# Replacements in an antibody Fv against a DUF2442 protein

The target is a bacterial DUF2442 domain-containing protein.

Target sequence: MIPKVEQVYPCDDYKIYLYFNDGKVKLYDASHLIEKGVFQKLKDKDFYKERCTVLNNTLAWDLSGNYDPTDCLDLDPLELYKNSIEVADPLEKARLM

Starting Fv, numbered sequentially along each chain: VH: QVQLKESGPGLVAPSQSLSITCTVSGFSLTDSKVHWVRQPPGKGLEWLGVINFSGKTFYNSALMSRLSINRDNSKSQVFLKLNSLQTDDTAIYYCARDRFFGTPYLDYWGQGTLVTVSA VL: DIQMTQSPASLSASVGETVTITCRASENIYSVLAWYQHKQGKSPQLLVYNAYRLAEGVPSRFSGSGSGTQFSLKINSLQPEDFGSYYCQHGNYKSATFGGGTKLEIK

In silico complex, binder last:
């Protein structure tokens, strides 16, 4: 199965929860990306949180303002899958209480 | 469990202002966006505006001169204000949650509150 | 501003039939489209996001398809609870637009 990201949830500390097509939730640390080339745009926290989305079946930030999949910053979903840590779904906290 | 509930005035006179409170539970306003949508009688859904997780607001351009959205994170409340009411502002008003960062998909909605603008 | 045009405006069908509702965008919106169900007296409910992804708890008889400017919602084997209104919706970080709606009525 080729990993595909279905949903993302970016946190303020550049940790990003990734929801994969196999039902797993993984935590990706993007903090080292912000020093690298075009990803330096992520230092703008408004851009980082407002443009964060799923494009090309992976974690992306929209550059176009209209979700053009050819005009975004995106990451290889296989590398995200390998390099992220499996975690519990942070958005399920209300269901247990 | 995620819940949103609108509380509004019911009946309002023309030229006055409308104020509606959306009280949320089961999520934090700093982790989500909240949108306002209305439905006039016999008509479709009309998007009004959004307040994002950092408190920044965006509005339907047709209404932006009359509309404001604010929030109080400590009370888990979002507020809609619409000034200079006309009878065609009669509608069911909804607040809805958006946790699809970057793309506005409204996954939980309040029950709605009817506001009637009539002399 | 992007315009969303739904068709048909209303549709009658029987339980067990398969129906398709369409939505056209005035310009390329890629796959950034959602579908909602709205029954009289209830709140709207998200059915499909990202053009083809089913929301949590939505039955597999619903499916979305399309990209660019043409999109469809298909409901296989209609159930009594599927009758109501359906809306498509597009948006970005600062705006959203609904289609005009399609009313699905029991024959």
């Amino acid at each position: 199965m080729i990993p595909k990201v279905e949903q993302v949830y970016p946190c303020d500390d550049y940790k990003i929860y990734l929801y994969f097509n196999d039902g797993k939730v993984k935590l990706y640390d993007a903090s080292h990306l912000i020093e690298k080339g075009v990803f330096q745009k992520l230092k703008d926290k408004d851009f980082y949180k407002e443009r964060c989305t799923v494009l090309n079946n992976t974690l992306a930030w929209d550059l176009s303002g209209n979700y053009d999949p050819t005009d975004c910053l995106d990451l290889d979903p296989l590398e995200l899958y390998k390099n992220s840590i499996e975690v519990a779904d942070p958005l399920e906290k209300a269901r247990l209480m | 469990q995620v819940q949103l509930k609108e509380s509004g005035p019911g009946l309002v006179a023309p030229s006055q202002s409308l104020s509606i409170t959306c009280t949320v539970s089961g999520f934090s306003l700093t982790d989500s966006k909240v949108h306002w949508v209305r439905q006039p009688p016999g008509k479709g859904l009309e998007w009004l505006g959004v307040i994002n997780f950092s408190g920044k607001t965006f509005y339907n351009s047709a209404l932006m001169s009359r509309l404001s959205i604010n929030r109080d994170n400590s009370k888990s409340q979002v507020f809609l204000k619409l000034n200079s009411l006309q009878t065609d502002d009669t509608a069911i008003y909804y607040c809805a949650r958006d946790r699809f960062f970057g793309t506005p998909y409204l996954d939980y909605w309040g029950q709605g509150t009817l506001v009637t603008v009539s002399a | 501003d992007i315009q969303m045009t739904q068709s048909p405006a209303s549709l009658s069908a029987s339980v067990g039939e398969t129906v398709t509702i369409t939505c056209r965008a005035s310009e390329n919106i890629y796959s950034v489209l959602a579908w909602y169900q709205h029954k009289q007296g209830k709140s709207p409910q998200l059915l499909v996001y990202n053009a083809y992804r089913l929301a949590e708890g939505v039955p597999s008889r619903f499916s979305g398809s399309g990209s660019g400017t043409q999109f469809s919602l298909k409901i296989n084997s209609l159930q009594p609870e599927d009758f109501g209104s359906y809306y498509c919706q597009h948006g970005n970080y600062k705006s959203a637009t609904f289609g005009g709606g399609t009313k699905l009525e029991i024959k």

All structures and outcomes here are computed, and none is confirmed by experiment.

## Design 1

VL Tyr52 grazes target Asn57. Is the predicted effect of VL Tyr52 to Asp on affinity positive, negative, or null?

Result: Null, so the starting Fv remains the running best. Asp makes no lasting contact, and the ring probably contributes little.

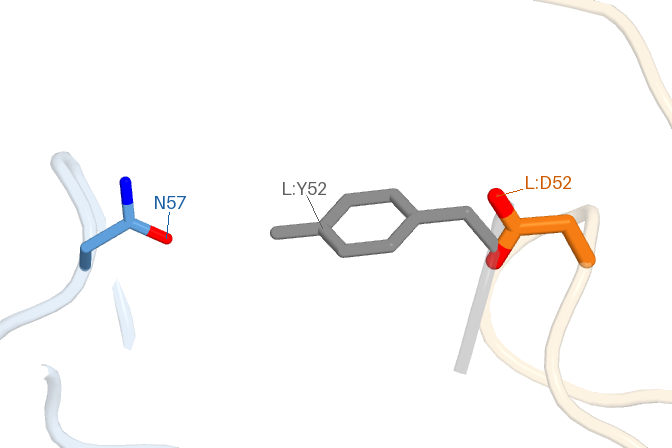
VL Tyr52 to Asp near target Asn57, with the old side chain gray, the new one orange and target residues blue. The close-ups each come from a single predicted structure, whose polar contacts are dashed; the text goes by what most predictions agree on, which may be fewer bonds.

## Design 2

VH Thr103 rests against target Tyr67 and hydrogen-bonds to it through its own backbone. Does VH Thr103 to Ser strengthen predicted binding?

Result: No; it roughly matches the running best, and Thr stays. Ser loses the packing but keeps the backbone bond, which may matter more.

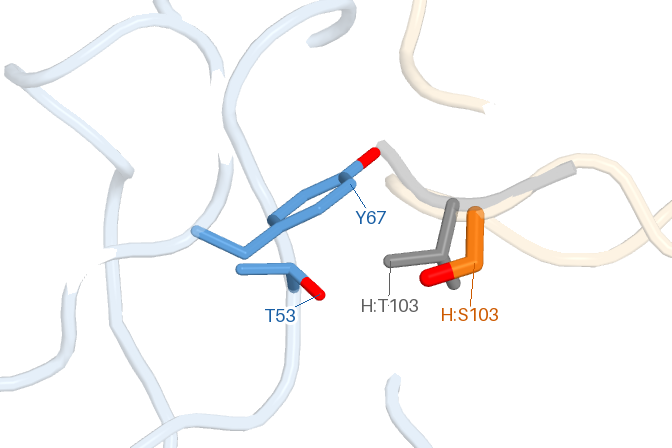
VH Thr103 to Ser, with target Thr53 and Tyr67.

## Design 3

VH Asp31 skims target Tyr9, VH Asn52 hydrogen-bonds to target Glu50, and VL Tyr93 contacts target Arg51 and Tyr67. Together, are VH Asp31 to Trp, VH Asn52 to Lys and VL Tyr93 to Gln enhancing, neutral, or detrimental to predicted affinity?

Result: Enhancing, and all three are carried forward. In a shifted pose, Trp lies against target Tyr9, Cys11 and Lys49, while Lys takes over a salt bridge to target Glu50 from VH Lys56. Gln hydrogen-bonds to target Asp62, Tyr67 and, backbone to backbone, Gly65. Burial and polar pairing may both help, but no replacement can be credited alone.

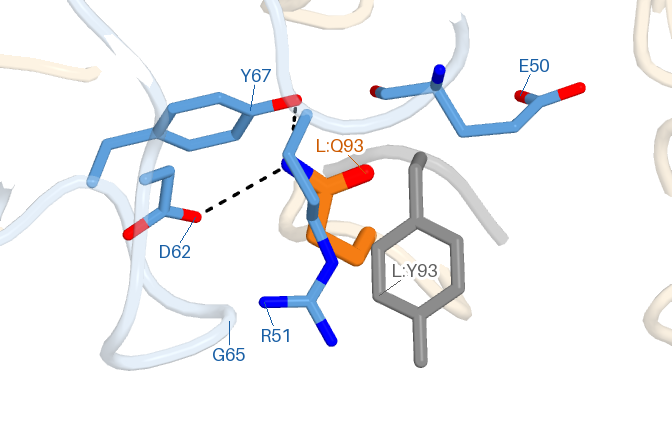
VL Tyr93 to Gln, with target Arg51, Asp62, Gly65 and Tyr67.

## Design 4

VH Ser54 hydrogen-bonds to target Glu50, VH Phe100 has no stable contact, and VL Tyr30 bonds to target Asp68 and meets Pro69. Is the combined effect of VH Ser54 to Asn, VH Phe100 to Ile and VL Tyr30 to Ile on modelled affinity positive, negative, or null?

Result: Negative, so none is kept. Both new VH residues only brush the target, and VL Ile30 touches target Asp68 without bonding. The lost hydrogen bonds or ring packing may be responsible.

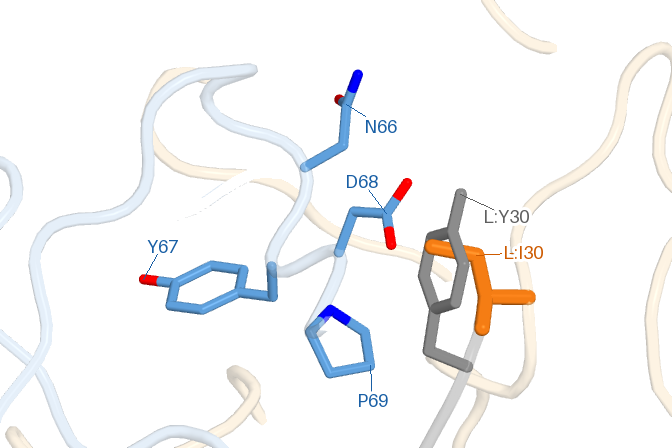
VL Tyr30 to Ile, with target Asp68 and Pro69.

## Design 5

VH Ser54 bonds to target Glu50 through both backbone and hydroxyl. Does VH Ser54 to Gly bring stronger predicted binding?

Result: No, it weakens greatly, and Ser stays. Gly holds no contact, and its flexibility may also loosen the loop.

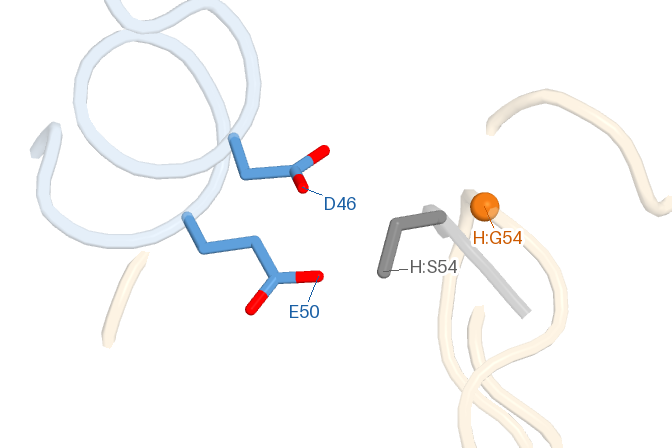
VH Ser54 to Gly, with target Asp46 and Glu50.

## Design 6

VL Gln93 hydrogen-bonds to target Asp62, Gly65 and Tyr67. Is VL Gln93 to His enhancing, neutral, or detrimental to computed affinity?

Result: Strongly detrimental, so Gln stays. His bonds to target Asp62 and the Glu50 backbone, but no longer to Gly65 or Tyr67. A rigid ring apparently cannot reproduce the amide's geometry.

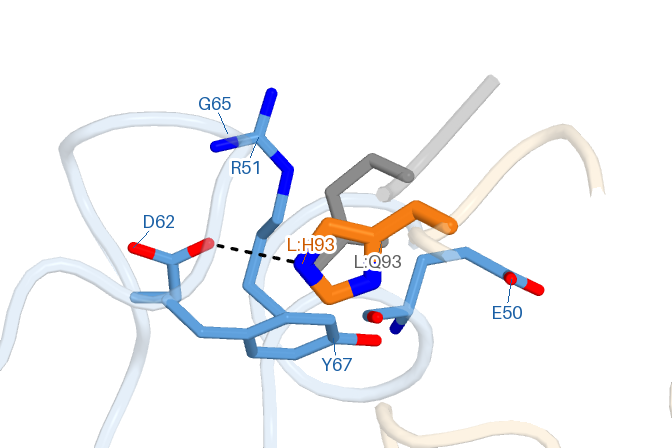
VL Gln93 to His, with target Glu50, Asp62, Gly65 and Tyr67.

## Design 7

VL Arg53 only brushes target Glu6 and Asn57. Is the predicted effect of VL Arg53 to Gly on affinity positive, negative, or null?

Result: Null, and Arg stays. Gly has no regular partner, and the position seems peripheral in this pose.

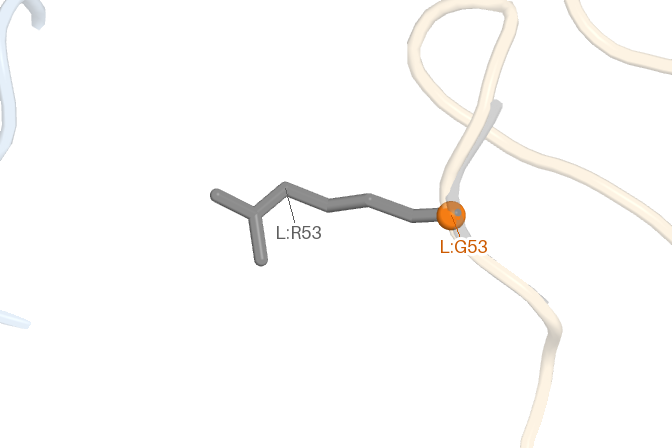
VL Arg53 to Gly, with the old binder laid onto the new pose and no target residue near enough to draw.

## Design 8

VH Trp31 meets target Tyr9, Cys11 and Lys49; VH Phe101 contacts target Val8, Tyr9 and Thr53; VL Gln93 bonds to target Asp62, Gly65 and Tyr67. Do VH Trp31 to Ser, VH Phe101 to His and VL Gln93 to Tyr together strengthen predicted binding?

Result: No, it weakens sharply, and all are dropped. No reliable pose emerges, so contacts cannot explain the loss.

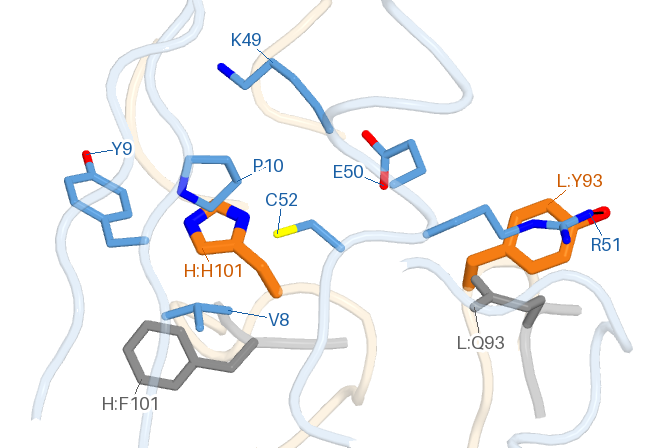
VL Gln93 to Tyr and VH Phe101 to His, with target Val8, Tyr9 and Arg51.

## Design 9

VH Arg99 grazes target Gln7. Is VH Arg99 to Lys enhancing, neutral, or detrimental to expected affinity?

Result: Neutral, so Arg stays. Lys makes no persistent contact, and little seems to depend on which positive side chain sits here.

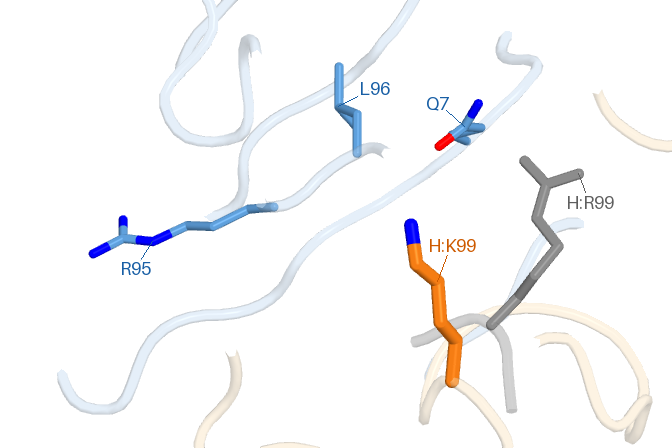
VH Arg99 to Lys, with target Gln7, Arg95 and Leu96.

## Design 10

VH Gly26 has no stable contact, VH Phe101 meets target Val8, Tyr9 and Thr53, and VL Gly91 skims target Tyr67. Is the joint effect of VH Gly26 to Thr, VH Phe101 to Pro and VL Gly91 to Tyr on predicted affinity positive, negative, or null?

Result: Null, and the running best stands. Pro sits against target Pro10, while the other two add no contacts. VH Gly102 and Thr103 lose interactions with target Tyr67, so the contacts do not readily explain the tie.

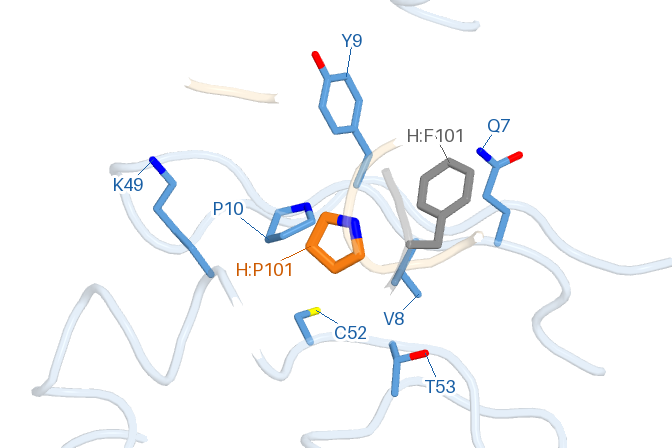
VH Phe101 to Pro, with target Val8, Tyr9 and Pro10.

## Design 11

VH Lys52 forms a salt bridge with target Glu50. Does VH Lys52 to Ile bring stronger modelled binding?

Result: No, it weakens greatly, and Lys stays. The new pose is uncertain, but a branched hydrocarbon would presumably leave the acid without its charged partner.

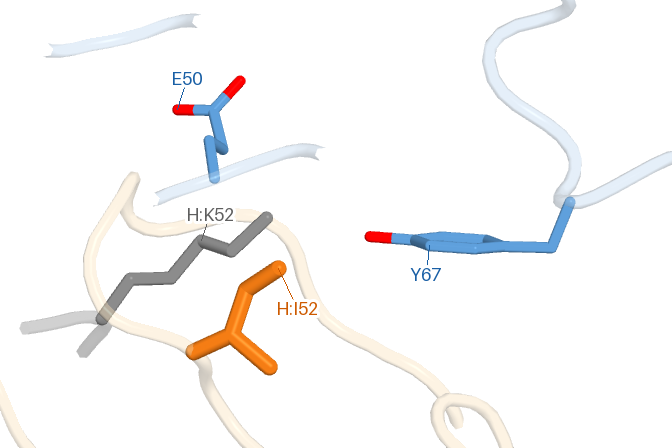
VH Lys52 to Ile, with target Glu50 and Tyr67.

## Design 12

VH Thr103 and VL Val32 both touch target Tyr67, while VH Gly26 has no partner. Together, are VH Gly26 to Pro, VH Thr103 to Phe and VL Val32 to Phe enhancing, neutral, or detrimental to predicted affinity?

Result: Detrimental, so none is kept. Pro grazes target Ala94, both Phe rings meet target Tyr67, and VL Phe32 reaches target Leu55. VL Gln93 loses its bond to target Tyr67, possibly through crowding.

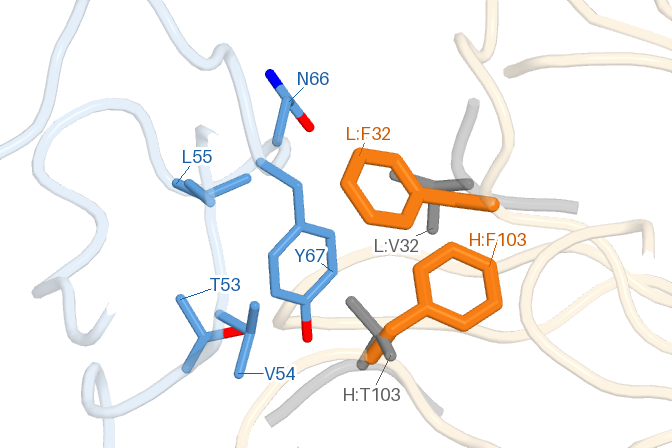
VL Val32 to Phe and VH Thr103 to Phe, with target Leu55 and Tyr67.

## Design 13

VL Gln93 lies against target Arg51 and bonds to Asp62, Gly65 and Tyr67. Is the computed effect of VL Gln93 to Asp on affinity positive, negative, or null?

Result: Strongly negative, and Gln stays. The binder cannot be placed reliably. Asp may be too short for these bonds, and target Asp62 may repel it.

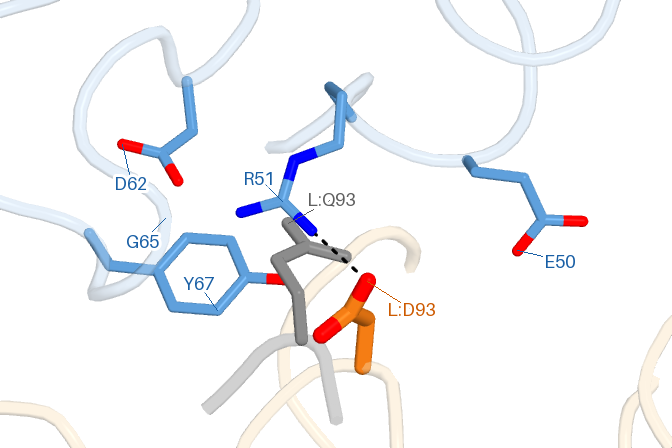
VL Gln93 to Asp, with target Arg51, Asp62 and Tyr67.

## Design 14

VH Phe101 rests on target Val8 and Tyr9, its backbone bonding to target Thr53. Does VH Phe101 to Tyr strengthen predicted binding?

Result: Yes, and Tyr joins the running best. Its ring lies against target Gln7 and Val8. The hydroxyl may suit a partly exposed site, though no new hydrogen bond explains the gain.

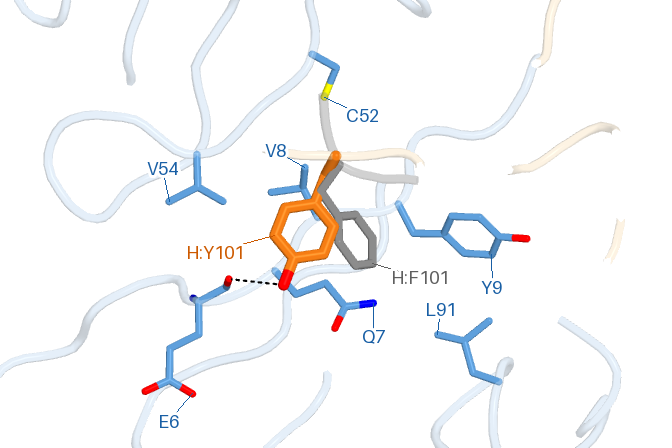
VH Phe101 to Tyr, with target Gln7, Val8 and Tyr9.

## Design 15

VH Arg97 has no lasting contact, VH Phe100 now meets target Tyr9, Pro10 and Lys49, and VL Tyr30 covers target Tyr67, Asp68 and Pro69. Together, are VH Arg97 to His, VH Phe100 to Glu and VL Tyr30 to Arg enhancing, neutral, or detrimental to modelled affinity?

Result: Detrimental, and all are dropped. His and Glu hold no contact, and Arg touches target Asp68 without the former hydrogen bond. Trading two aromatic rings for charges probably sacrifices useful packing.

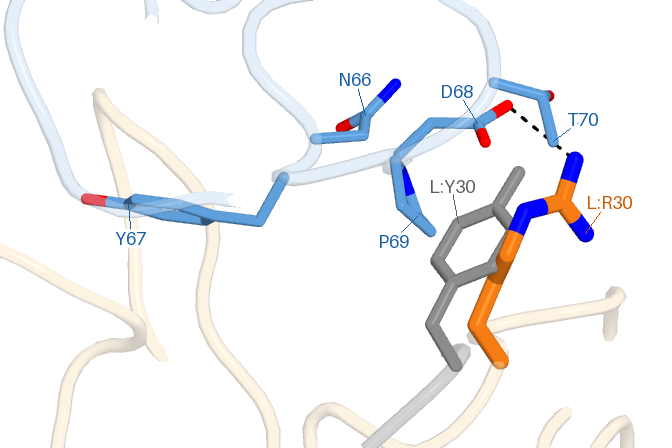
VL Tyr30 to Arg, with target Tyr67, Asp68 and Pro69.

## Design 16

The backbone of VH Gly102 bonds to target Tyr67. Is the predicted effect of VH Gly102 to Asn on affinity positive, negative, or null?

Result: Strongly negative, so Gly stays. Asn adds bonds to the target backbone at Glu50 and Cys52, but the pose shifts, and VH Phe53 and Ser54 lose contacts around target Glu50. Making room for a side chain seems to cost more than its bonds return.

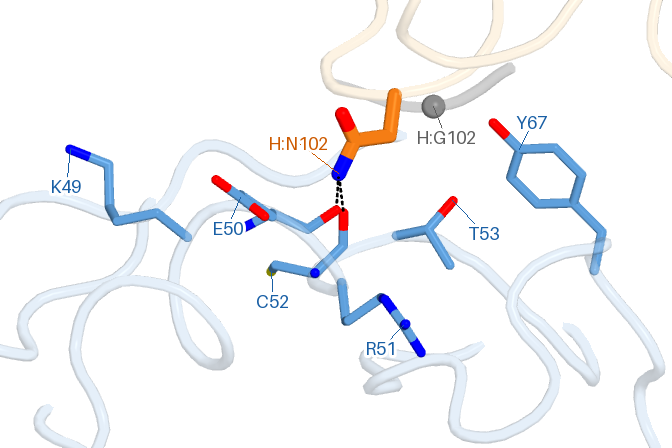
VH Gly102 to Asn, with target Glu50, Cys52 and Tyr67 and the old binder laid onto the new pose.

## Design 17

VL Asn92 touches and hydrogen-bonds to target Asn66. Does VL Asn92 to Met bring stronger predicted binding than the running best?

Result: Yes, and Met is kept. It lies against target Asn66 without the bond, and VH Ser54 also loses its bond to target Glu50. The longer, flexible side chain may fit better, but the contacts leave the gain unexplained.

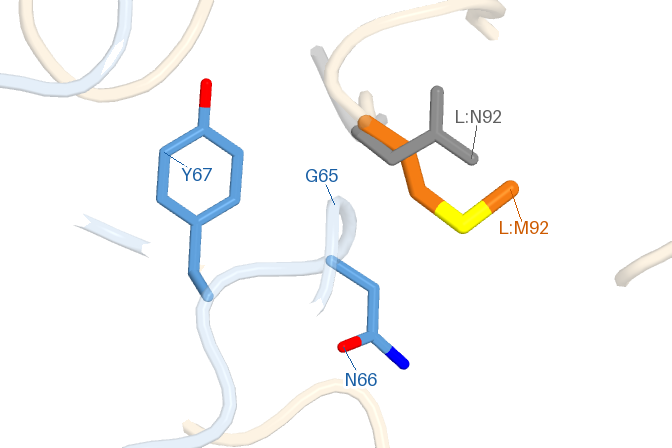
VL Asn92 to Met, with target Gly65, Asn66 and Tyr67.

## What does this target want from a binder?

Design 17 is the overall best, with a confidently modelled interface and far better predicted binding than the start. It carries VH Trp31, Lys52 and Tyr101 with VL Met92 and Gln93.

Final sequence: VH: QVQLKESGPGLVAPSQSLSITCTVSGFSLTWSKVHWVRQPPGKGLEWLGVIKFSGKTFYNSALMSRLSINRDNSKSQVFLKLNSLQTDDTAIYYCARDRFYGTPYLDYWGQGTLVTVSA VL: DIQMTQSPASLSASVGETVTITCRASENIYSVLAWYQHKQGKSPQLLVYNAYRLAEGVPSRFSGSGSGTQFSLKINSLQPEDFGSYYCQHGMQKSATFGGGTKLEIK

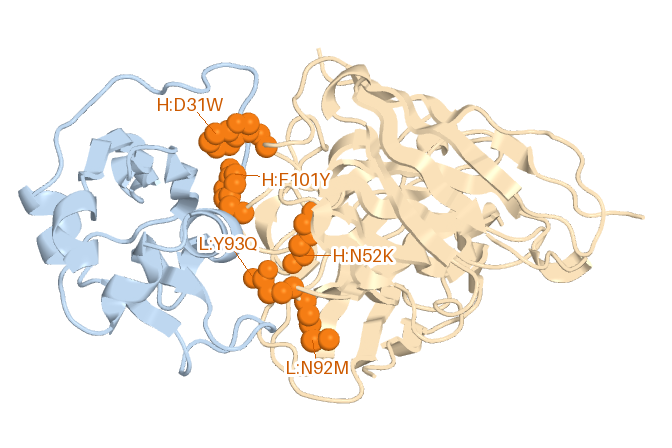
The final complex, with the target pale blue, the binder pale orange and side chains that differ from the start as orange spheres.

The predictions favor aromatic rings at VH 31, 100 and 101, covering the target's Val8–Pro10 strand, Asp12 and Lys49. At the target helix bearing Glu50, they favor a positive partner, VH Lys52, with VH Phe53 packed alongside. Ser is preferred to Gly at VH 54, perhaps for loop shape, since the best design lacks its hydrogen bonds.

Around target Tyr67, they favor VH Gly102 for close backbone bonding, compact side chains at VH 103, VH 104 and VL 32, and VL Tyr30 bonding to target Asp68. VL Met92 suits target Asn66, and the neutral amide of VL Gln93 reaches target Asp62 and Tyr67.

They argue against Ile at VH 52, Asn at VH 102, and His or Asp at VL 93. Less certainly, because those replacements come in groups, they also disfavor stripping aromatics from the interface or crowding target Tyr67 with Phe at VH 103 and VL 32.